Side-chain preferences of a minibinder against a bacterial hydrogenase maturation protease

A tryptophan, set in a helix beside a histidine, a leucine and a phenylalanine, marked the site examined on this bacterial hydrogenase maturation protease. A script made replacements in a 65-residue minibinder, and each round was compared with the best design so far, the incumbent. All structures and verdicts on binding came from computation, not experiment.

Target sequence: MILIIGLGHPLRRDDAVGLWVASRLSNTGDLKVVGAQDLTPELIPQVAVADLVIFVDSRVGSGPVRWEQIRPGERPALTHAFTPRGLLAWAEHLFGRAPEAWLVTVPARDLSLGEGLSPRTRRAAEALVGRLRAYLGGRESP

Starting binder sequence: SFPEIHIIFKILKAAVESGDKELQIKMLKLLIKVLEKSAKENPKLKEQFLKMKAEVEEDLAKVQQ

The two are predicted to dock like this:
Amino acid sequence: MILIIGLGHPLRRDDAVGLWVASRLSNTGDLKVVGAQDLTPELIPQVAVADLVIFVDSRVGSGPVRWEQIRPGERPALTHAFTPRGLLAWAEHLFGRAPEAWLVTVPARDLSLGEGLSPRTRRAAEALVGRLRAYLGGRESP
Amino acid sequence: SFPEIHIIFKILKAAVESGDKELQIKMLKLLIKVLEKSAKENPKLKEQFLKMKAEVEEDLAKVQQ
């Protein structure tokens, strides 16, 4: 099972890019897609049973879409905000395993209050969706 | 249940960010009760819910000190 977690703020323009990418992908038997504003404890068991997790988030600044393989970090208190590395640490702590994981970041250029991606971020997100569909169809490494 | 845990976690995050210790304590106590309930409702994840409860109990003890 492959899990894609799109992160973002739905009312902050390009900061919604992870949610936008998630909305363009469909759940299938081998693929599960989740959009979230925050990483929360109910995601821990889903992460723990996955073979591969891809987090899609925004990144302030410019440059290309970045793909970074990540590992469990320090385990935060349950009372604190989770990062992708923190969520992986909880999966490892509670279930004894963490999957292969990637953090994919899309440059965010417009973070003003509002809906919709800026044209440049939209194009990067569309390209990322195409790449994700091709990777998942071909089962190749990112 | 996971929807209950999700809601409690969101309120707790806001309480931590605002420094509202009284609300933190109330939400941690509620989270413990919900985790106990979730362990009963989902036998497959019982051990995991009880481990989470133990972690929350530790956090509660720290906040109350």
């Amino acid at each position: 099972m492959i899990l894609i977690i799109g992160l973002g703020h739905p009312l902050r323009r390009d900061d919604a890019v992870g949610l936008w990418v998630a909305s363009r992908l469909s759940n299938t038997g081998d693929l599960k897609v989740v959009g979230a504003q925050d990483l929360t404890p109910e995601l821990i068991p889903q992460v723990a049973v996955a073979d591969l997790v891809i987090f899609v988030d925004s990144r302030v600044g410019s440059g290309p879409v970045r793909w970074e393989q990540i590992r469990p970090g320090e385990r935060p208190a349950l009372t604190h905000a989770f990062t992708p590395r923190g969520l992986l640490a909880w999966a490892e702590h509670l279930f004894g395993r963490a999957p292969e994981a990637w953090l994919v970041t899309v440059p965010a250029r417009d973070l003003s209050l509002g809906e919709g991606l800026s044209p440049r971020t939209r194009r990067a997100a569309e390209a990322l969706v195409g790449r994700l569909r091709a990777y998942l169809g071909g089962r190749e490494s990112p | 249940s996971f929807p209950e845990i999700h809601i409690i976690f969101k309120i707790l995050k806001a309480a931590v960010e605002s420094g509202d210790k009284e609300l933190q304590i109330k939400m941690l106590k509620l989270l413990i009760k919900v985790l106990e309930k979730s362990a009963k409702e989902n036998p497959k994840l019982k051990e995991q819910f009880l481990k989470m409860k133990a972690e929350v109990e530790e956090d509660l003890a720290k906040v109350q000190q």

In the starting model, the binder's first helix lay against target Thr40, Pro41, Glu42 and Pro45 and reached the loop running from Leu78 to Phe82. Its second helix touched that loop, and its third faced target Arg75, Trp90, His93, Leu94 and Phe95.

In round 1, F2N/L45Q gave a far poorer predicted binder. Binder Phe2, in the first helix, had rested on target Glu42 and Pro45, and binder Leu45, in a loop, on target Phe95. The variant could not be placed reliably, perhaps because polar amides were poor substitutes for these hydrophobic groups.

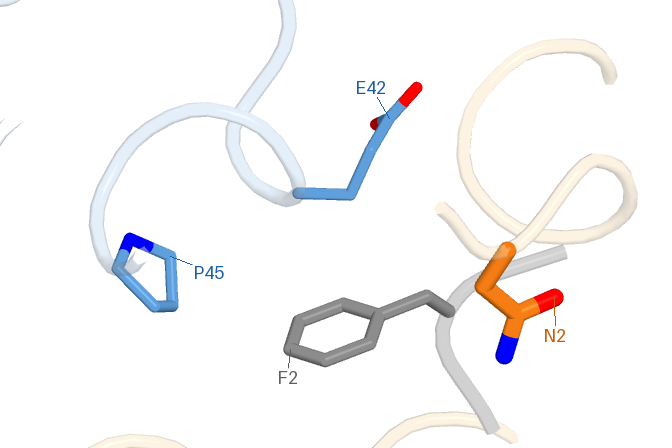
F2N is shown near target Glu42 and Pro45, with the old side chain gray, the new one orange and target residues blue. In every panel, a dashed line is a polar contact in that particular model; the discussion ignores those that don't recur across predictions.

Round 2, F2D/D59N, was also predicted to bind far worse. Binder Asp59, in the third helix, had only grazed target Ala77, Leu78 and Thr79. No dependable pose emerged, but exchanging the Phe2 ring for a negative charge near target Glu42 was a plausible cause.

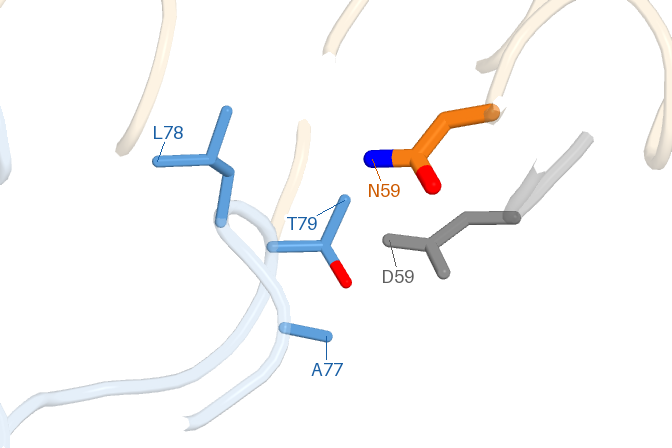
D59N is shown with target Ala77, Leu78 and Thr79.

With F2N/I5V in round 3, the modelled interaction got weaker. Binder Ile5 had packed against target Pro41, so both replacements took nonpolar surface from the same end of the first helix. The pose was uncertain, leaving unexplained why the loss was smaller than in round 1.

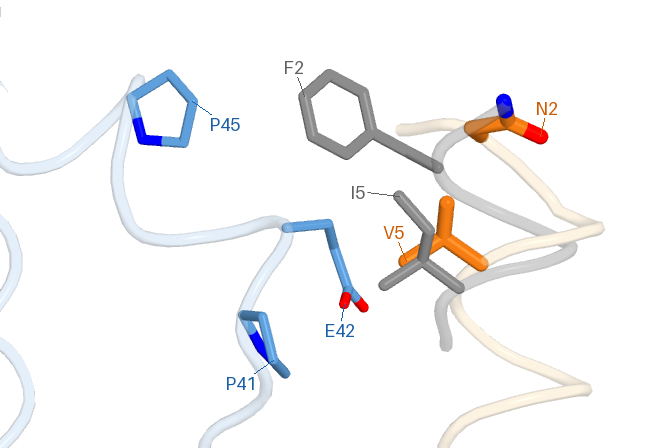
F2N/I5V is shown with target Pro41, Glu42 and Pro45.

F2G/E55K, in round 4, made the modelled interaction much weaker. Binder Glu55, in the third helix, had formed a salt bridge with target Arg75, lain against Trp90 and hydrogen-bonded to His93. Lysine may have repelled the arginine while glycine removed the Phe2 packing, though no trustworthy pose was available to check.

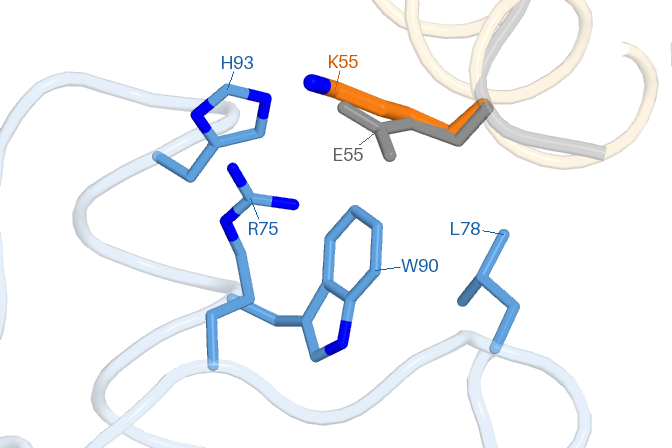
E55K is overlaid on the incumbent's pose, with target Arg75, Leu78, Trp90 and His93.

Round 5 introduced F9L/E55V, a far better predicted binder that became the incumbent. In the first helix, binder Leu9 kept the phenylalanine's contacts with target Pro41 and Leu78 but not Phe82. Binder Val55 gave up the glutamate's polar bonds and stayed on target Trp90, while binder Lys51 gained a hydrogen bond to the backbone of target Leu94. A nonpolar group may have suited the tryptophan better than a carboxylate, which is costly to strip of water, but neither replacement was tested alone.

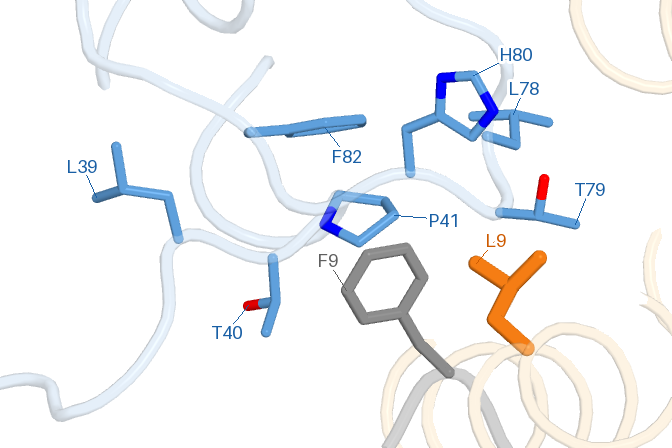
F9L is shown among target residues including Pro41, Leu78 and Phe82.

H6Y/Q48M left predicted binding about the same in round 6 and was not kept. Tyrosine at binder position 6 met target Thr40 as histidine had. In the third helix, Met48 retained target Leu94 and Phe95 and added Pro45, but lost the glutamine's hydrogen bond to the Leu94 backbone, possibly an even trade.

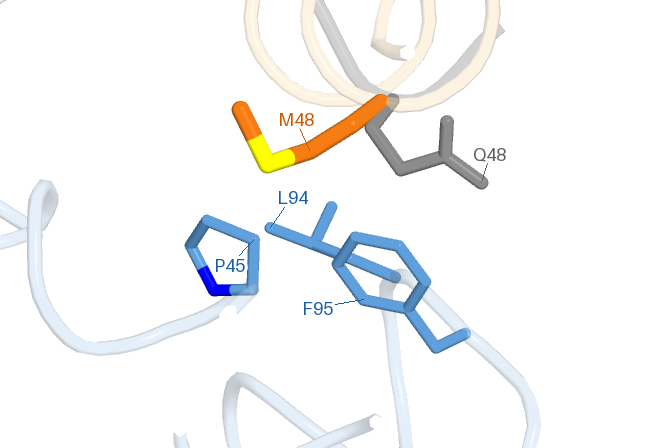
Q48M is shown with target Pro45, Leu94 and Phe95.

In round 7, F2S/H6A was predicted to bind much worse. Binder Phe2 had covered target Pro41, Glu42 and Pro45, whereas serine made no lasting contact, and binder Ala6 left target Thr40 and merely brushed Glu42. The binder shifted and lost its Lys51 hydrogen bond, suggesting that bulk here helped to seat it.

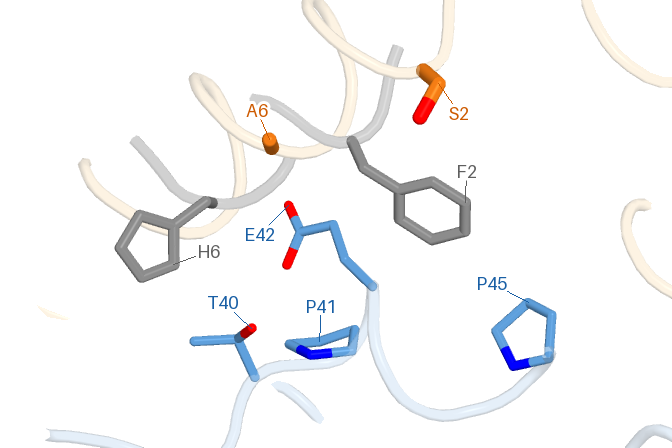
F2S/H6A is shown with target Thr40, Pro41, Glu42 and Pro45.

Round 8, K13Q/V55N, yielded a much poorer predicted binder. Binder Lys13, in the first helix, had hardly reached target Thr79, so putting a polar amide in place of valine against target Trp90 seemed the likelier cause. Without a reliable pose, this remained an inference.

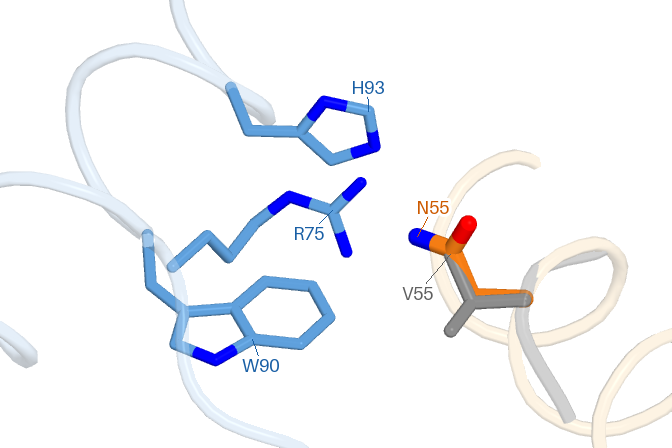
V55N is overlaid on the incumbent's pose, with target Arg75, Trp90 and His93.

K13Q/V55W weakened the modelled interaction in round 9. Binder Gln13 settled on target Thr79, and binder Trp55 extended beyond target Trp90 to Arg75 and His93, hydrogen-bonding to the latter. These added contacts did not explain the loss. Since round 8 shared K13Q, however, tryptophan appeared better tolerated than asparagine.

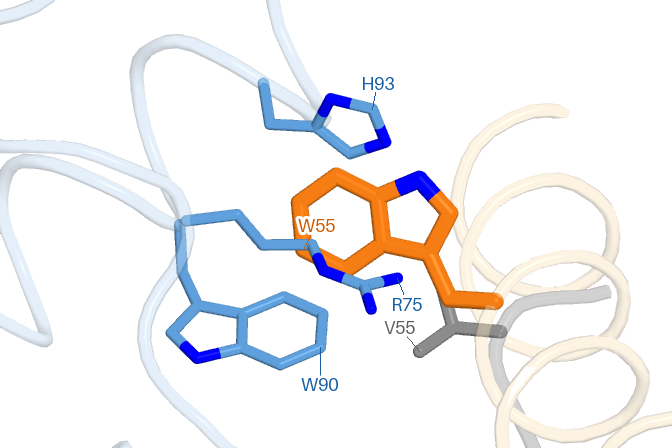
V55W is shown with target Arg75, Trp90 and His93.

In round 10, F2Q/L12V was a far poorer predicted binder. Binder Gln2 kept target Glu42 but lost Pro41 and Pro45. Further along the first helix, Val12 still met target Thr79, as Leu9 now did too. Uncovering the prolines, whose rings pair well with aromatic side chains, probably contributed.

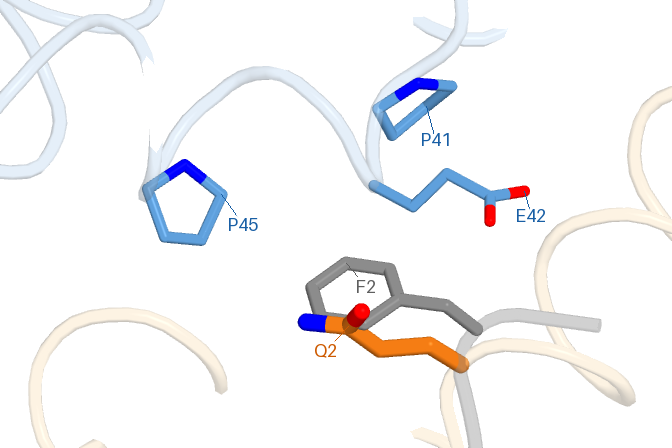
F2Q is shown with target Pro41, Glu42 and Pro45.

With P3E/V56A in round 11, the modelled interaction got stronger, and both replacements were carried forward. Binder position 3 had no persistent target contact before or after, and position 56, in the third helix, only skimmed target Leu78 in either form. Binder Leu31, in the second helix, newly packed against Leu78, so the benefit may have come indirectly from how the helices settled.

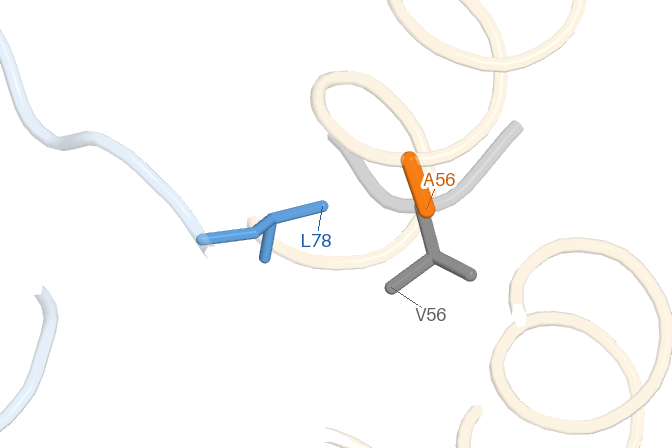
V56A is shown with target Leu78.

Round 12, L9M/V55L, left predicted binding essentially unchanged, and the incumbent stayed. Binder Met9 contacted target Leu78 and Phe82, as Leu9 did in this incumbent, while binder Leu55 kept target Trp90 and His93 but lost Leu78. Gains and losses elsewhere seemed to balance, consistent with tolerance for similar nonpolar groups.

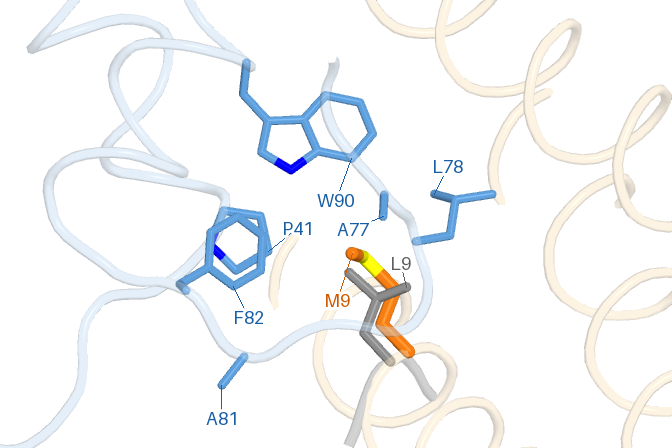
L9M is shown among target residues including Leu78, Phe82 and Trp90.

L28F/D59K was predicted to bind worse in round 13. Phenylalanine at binder position 28, in the second helix, closed in on target Leu78, while Lys59 largely lost the contact that aspartate had made there. A new positive charge in the vicinity of target Arg75 may also have been unfavorable.

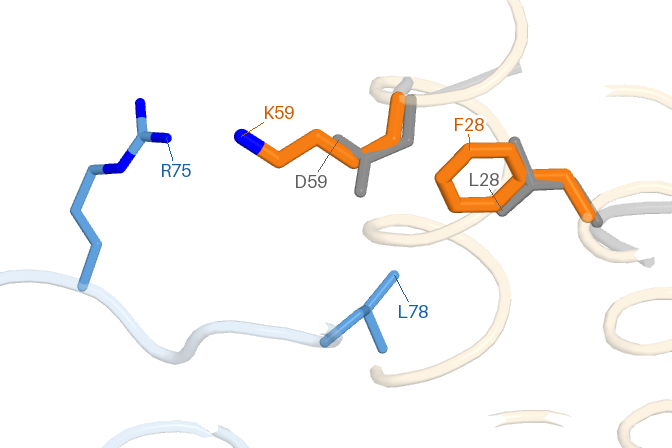
L28F/D59K is shown with target Arg75 and Leu78.

In round 14, L45H/M52Y greatly weakened the modelled interaction. Binder Leu45 had touched target Pro45 and Phe95, and binder Met52, in the third helix, target Trp90 and Leu94. Rigid, more polar rings may have fitted these hydrophobic surfaces badly, although the variant's placement was too uncertain to tell.

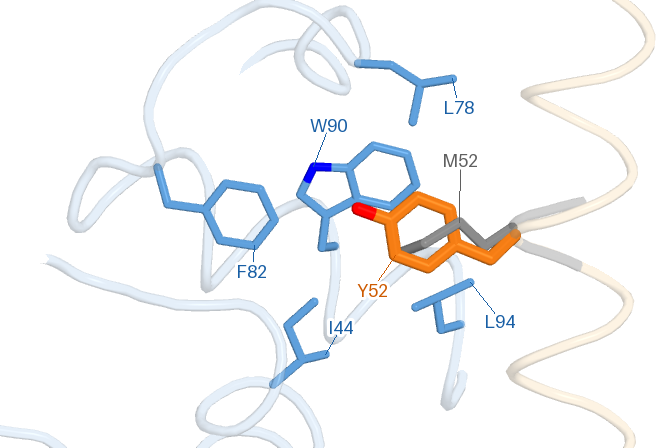
M52Y is shown with target Ile44, Leu78, Phe82, Trp90 and Leu94.

Round 15, L31V/V55A, produced a poorer predicted binder. Binder Val31 fell short of target Leu78, and binder Ala55 lost target Leu78 and His93 while keeping Trp90 and meeting Arg75. New contacts elsewhere, including a salt bridge from binder Glu58 to target Arg75, apparently did not make up for the shorter side chains.

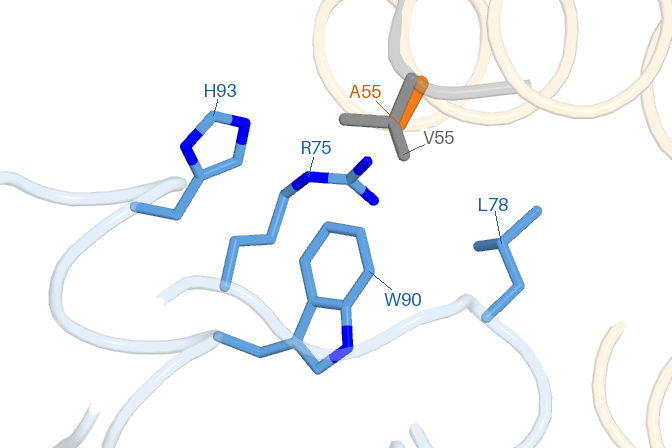
V55A is shown with target Arg75, Leu78, Trp90 and His93.

H6K/L9Q, in round 16, was predicted to bind better and became the incumbent. Binder Lys6 lay on target Thr40 and Pro41 as histidine had. Binder Gln9 preserved the leucine's packing against target Leu78 and Phe82 and added hydrogen bonds to the backbone of Leu78 and His80. Loops often leave backbone groups free for an amide to pair with, which may have outweighed a lost salt bridge between binder Lys10 and target Asp38. The replacements' separate effects remained unknown.

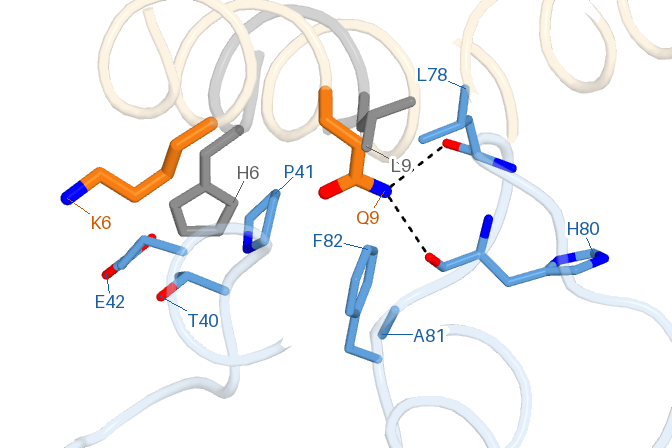
H6K/L9Q is shown among target residues including Thr40, Pro41, Leu78, His80 and Phe82.

With K51I/M52I in round 17, the modelled interaction got far weaker. Binder Lys51 and Met52 had both leaned on target Leu94, and the methionine also on Trp90. No credible pose resulted. Isoleucine, shorter and branched near the backbone, perhaps lacked the reach of these flexible chains.

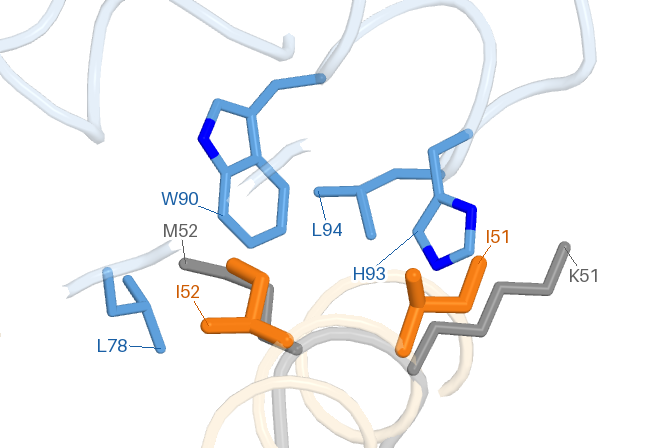
K51I/M52I is overlaid on the incumbent's pose, with target Leu78, Trp90, His93 and Leu94.

Round 18, K6F/K51T, gave a much poorer predicted binder. Binder Phe6 retained target Thr40 and Pro41, and binder Thr51 kept target Leu94 and added His93, so local contacts explained little. Elsewhere, binder Leu12, Lys13 and Met52 lost target Leu78, His80 and Trp90, respectively, suggesting a wider loosening.

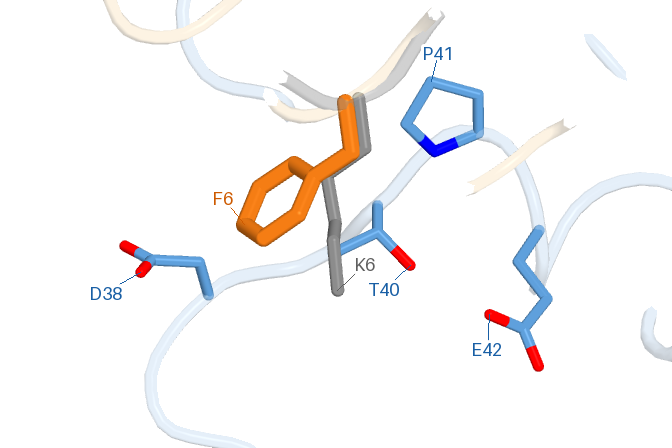
K6F is shown with target Asp38, Thr40, Pro41 and Glu42.

In round 19, Q9T/A56L was predicted to bind far worse. Binder Thr9 still touched target Leu78 but lost Phe82 and the backbone hydrogen bonds. Binder Leu56 pressed on target Leu78, which alanine had only skimmed, and binder Asp59 lost its own hydrogen bond to that residue's backbone. Threonine was probably too short, and leucine may have crowded the loop.

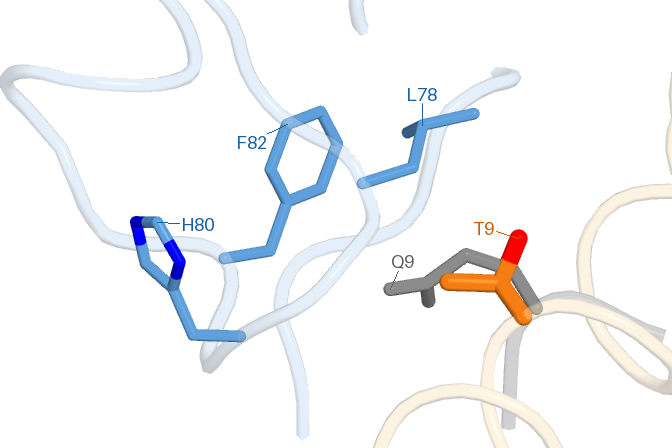
Q9T is shown with target Leu78, His80 and Phe82.

The best design overall was that of round 16, which differed from the start by P3E/H6K/F9Q/E55V/V56A. It was a far better predicted binder than the start, and its interface was modelled with confidence.

Final binder sequence: SFEEIKIIQKILKAAVESGDKELQIKMLKLLIKVLEKSAKENPKLKEQFLKMKAVAEEDLAKVQQ

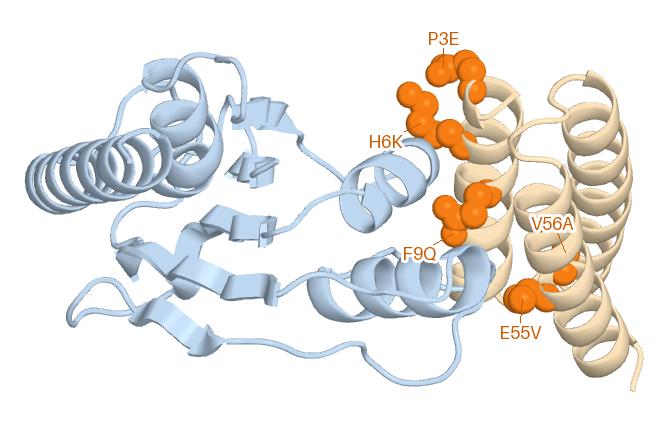
The whole final complex is shown with the target pale blue, the binder pale orange and side chains that differ from the start as orange spheres.

Because replacements came in pairs, preferences at single positions were inferred. On the binder's first helix, the predictions favored an aromatic Phe2 over target Pro41, Glu42 and Pro45, supported by Ile5 and Lys6 of the binder. At position 9 they favored glutamine, long enough to pack on target Leu78 and Phe82 while bonding to the loop backbone. Target Leu78 was best accommodated by binder Leu12 and Leu31, a small residue at 56 and Asp59, which joined binder Glu58 in pairing with target Arg75. Against target Trp90, Leu94 and Phe95, they favored binder Leu45, long flexible chains at 48, 51 and 52, and a medium-sized aliphatic residue at 55. The changes to avoid, by these predictions, were small or polar residues at binder position 2, short branched ones at 9, 31, 51 or 52, tyrosine at 52, bulk at 56, a positive charge at 59, and polar, very small or very large residues at 55.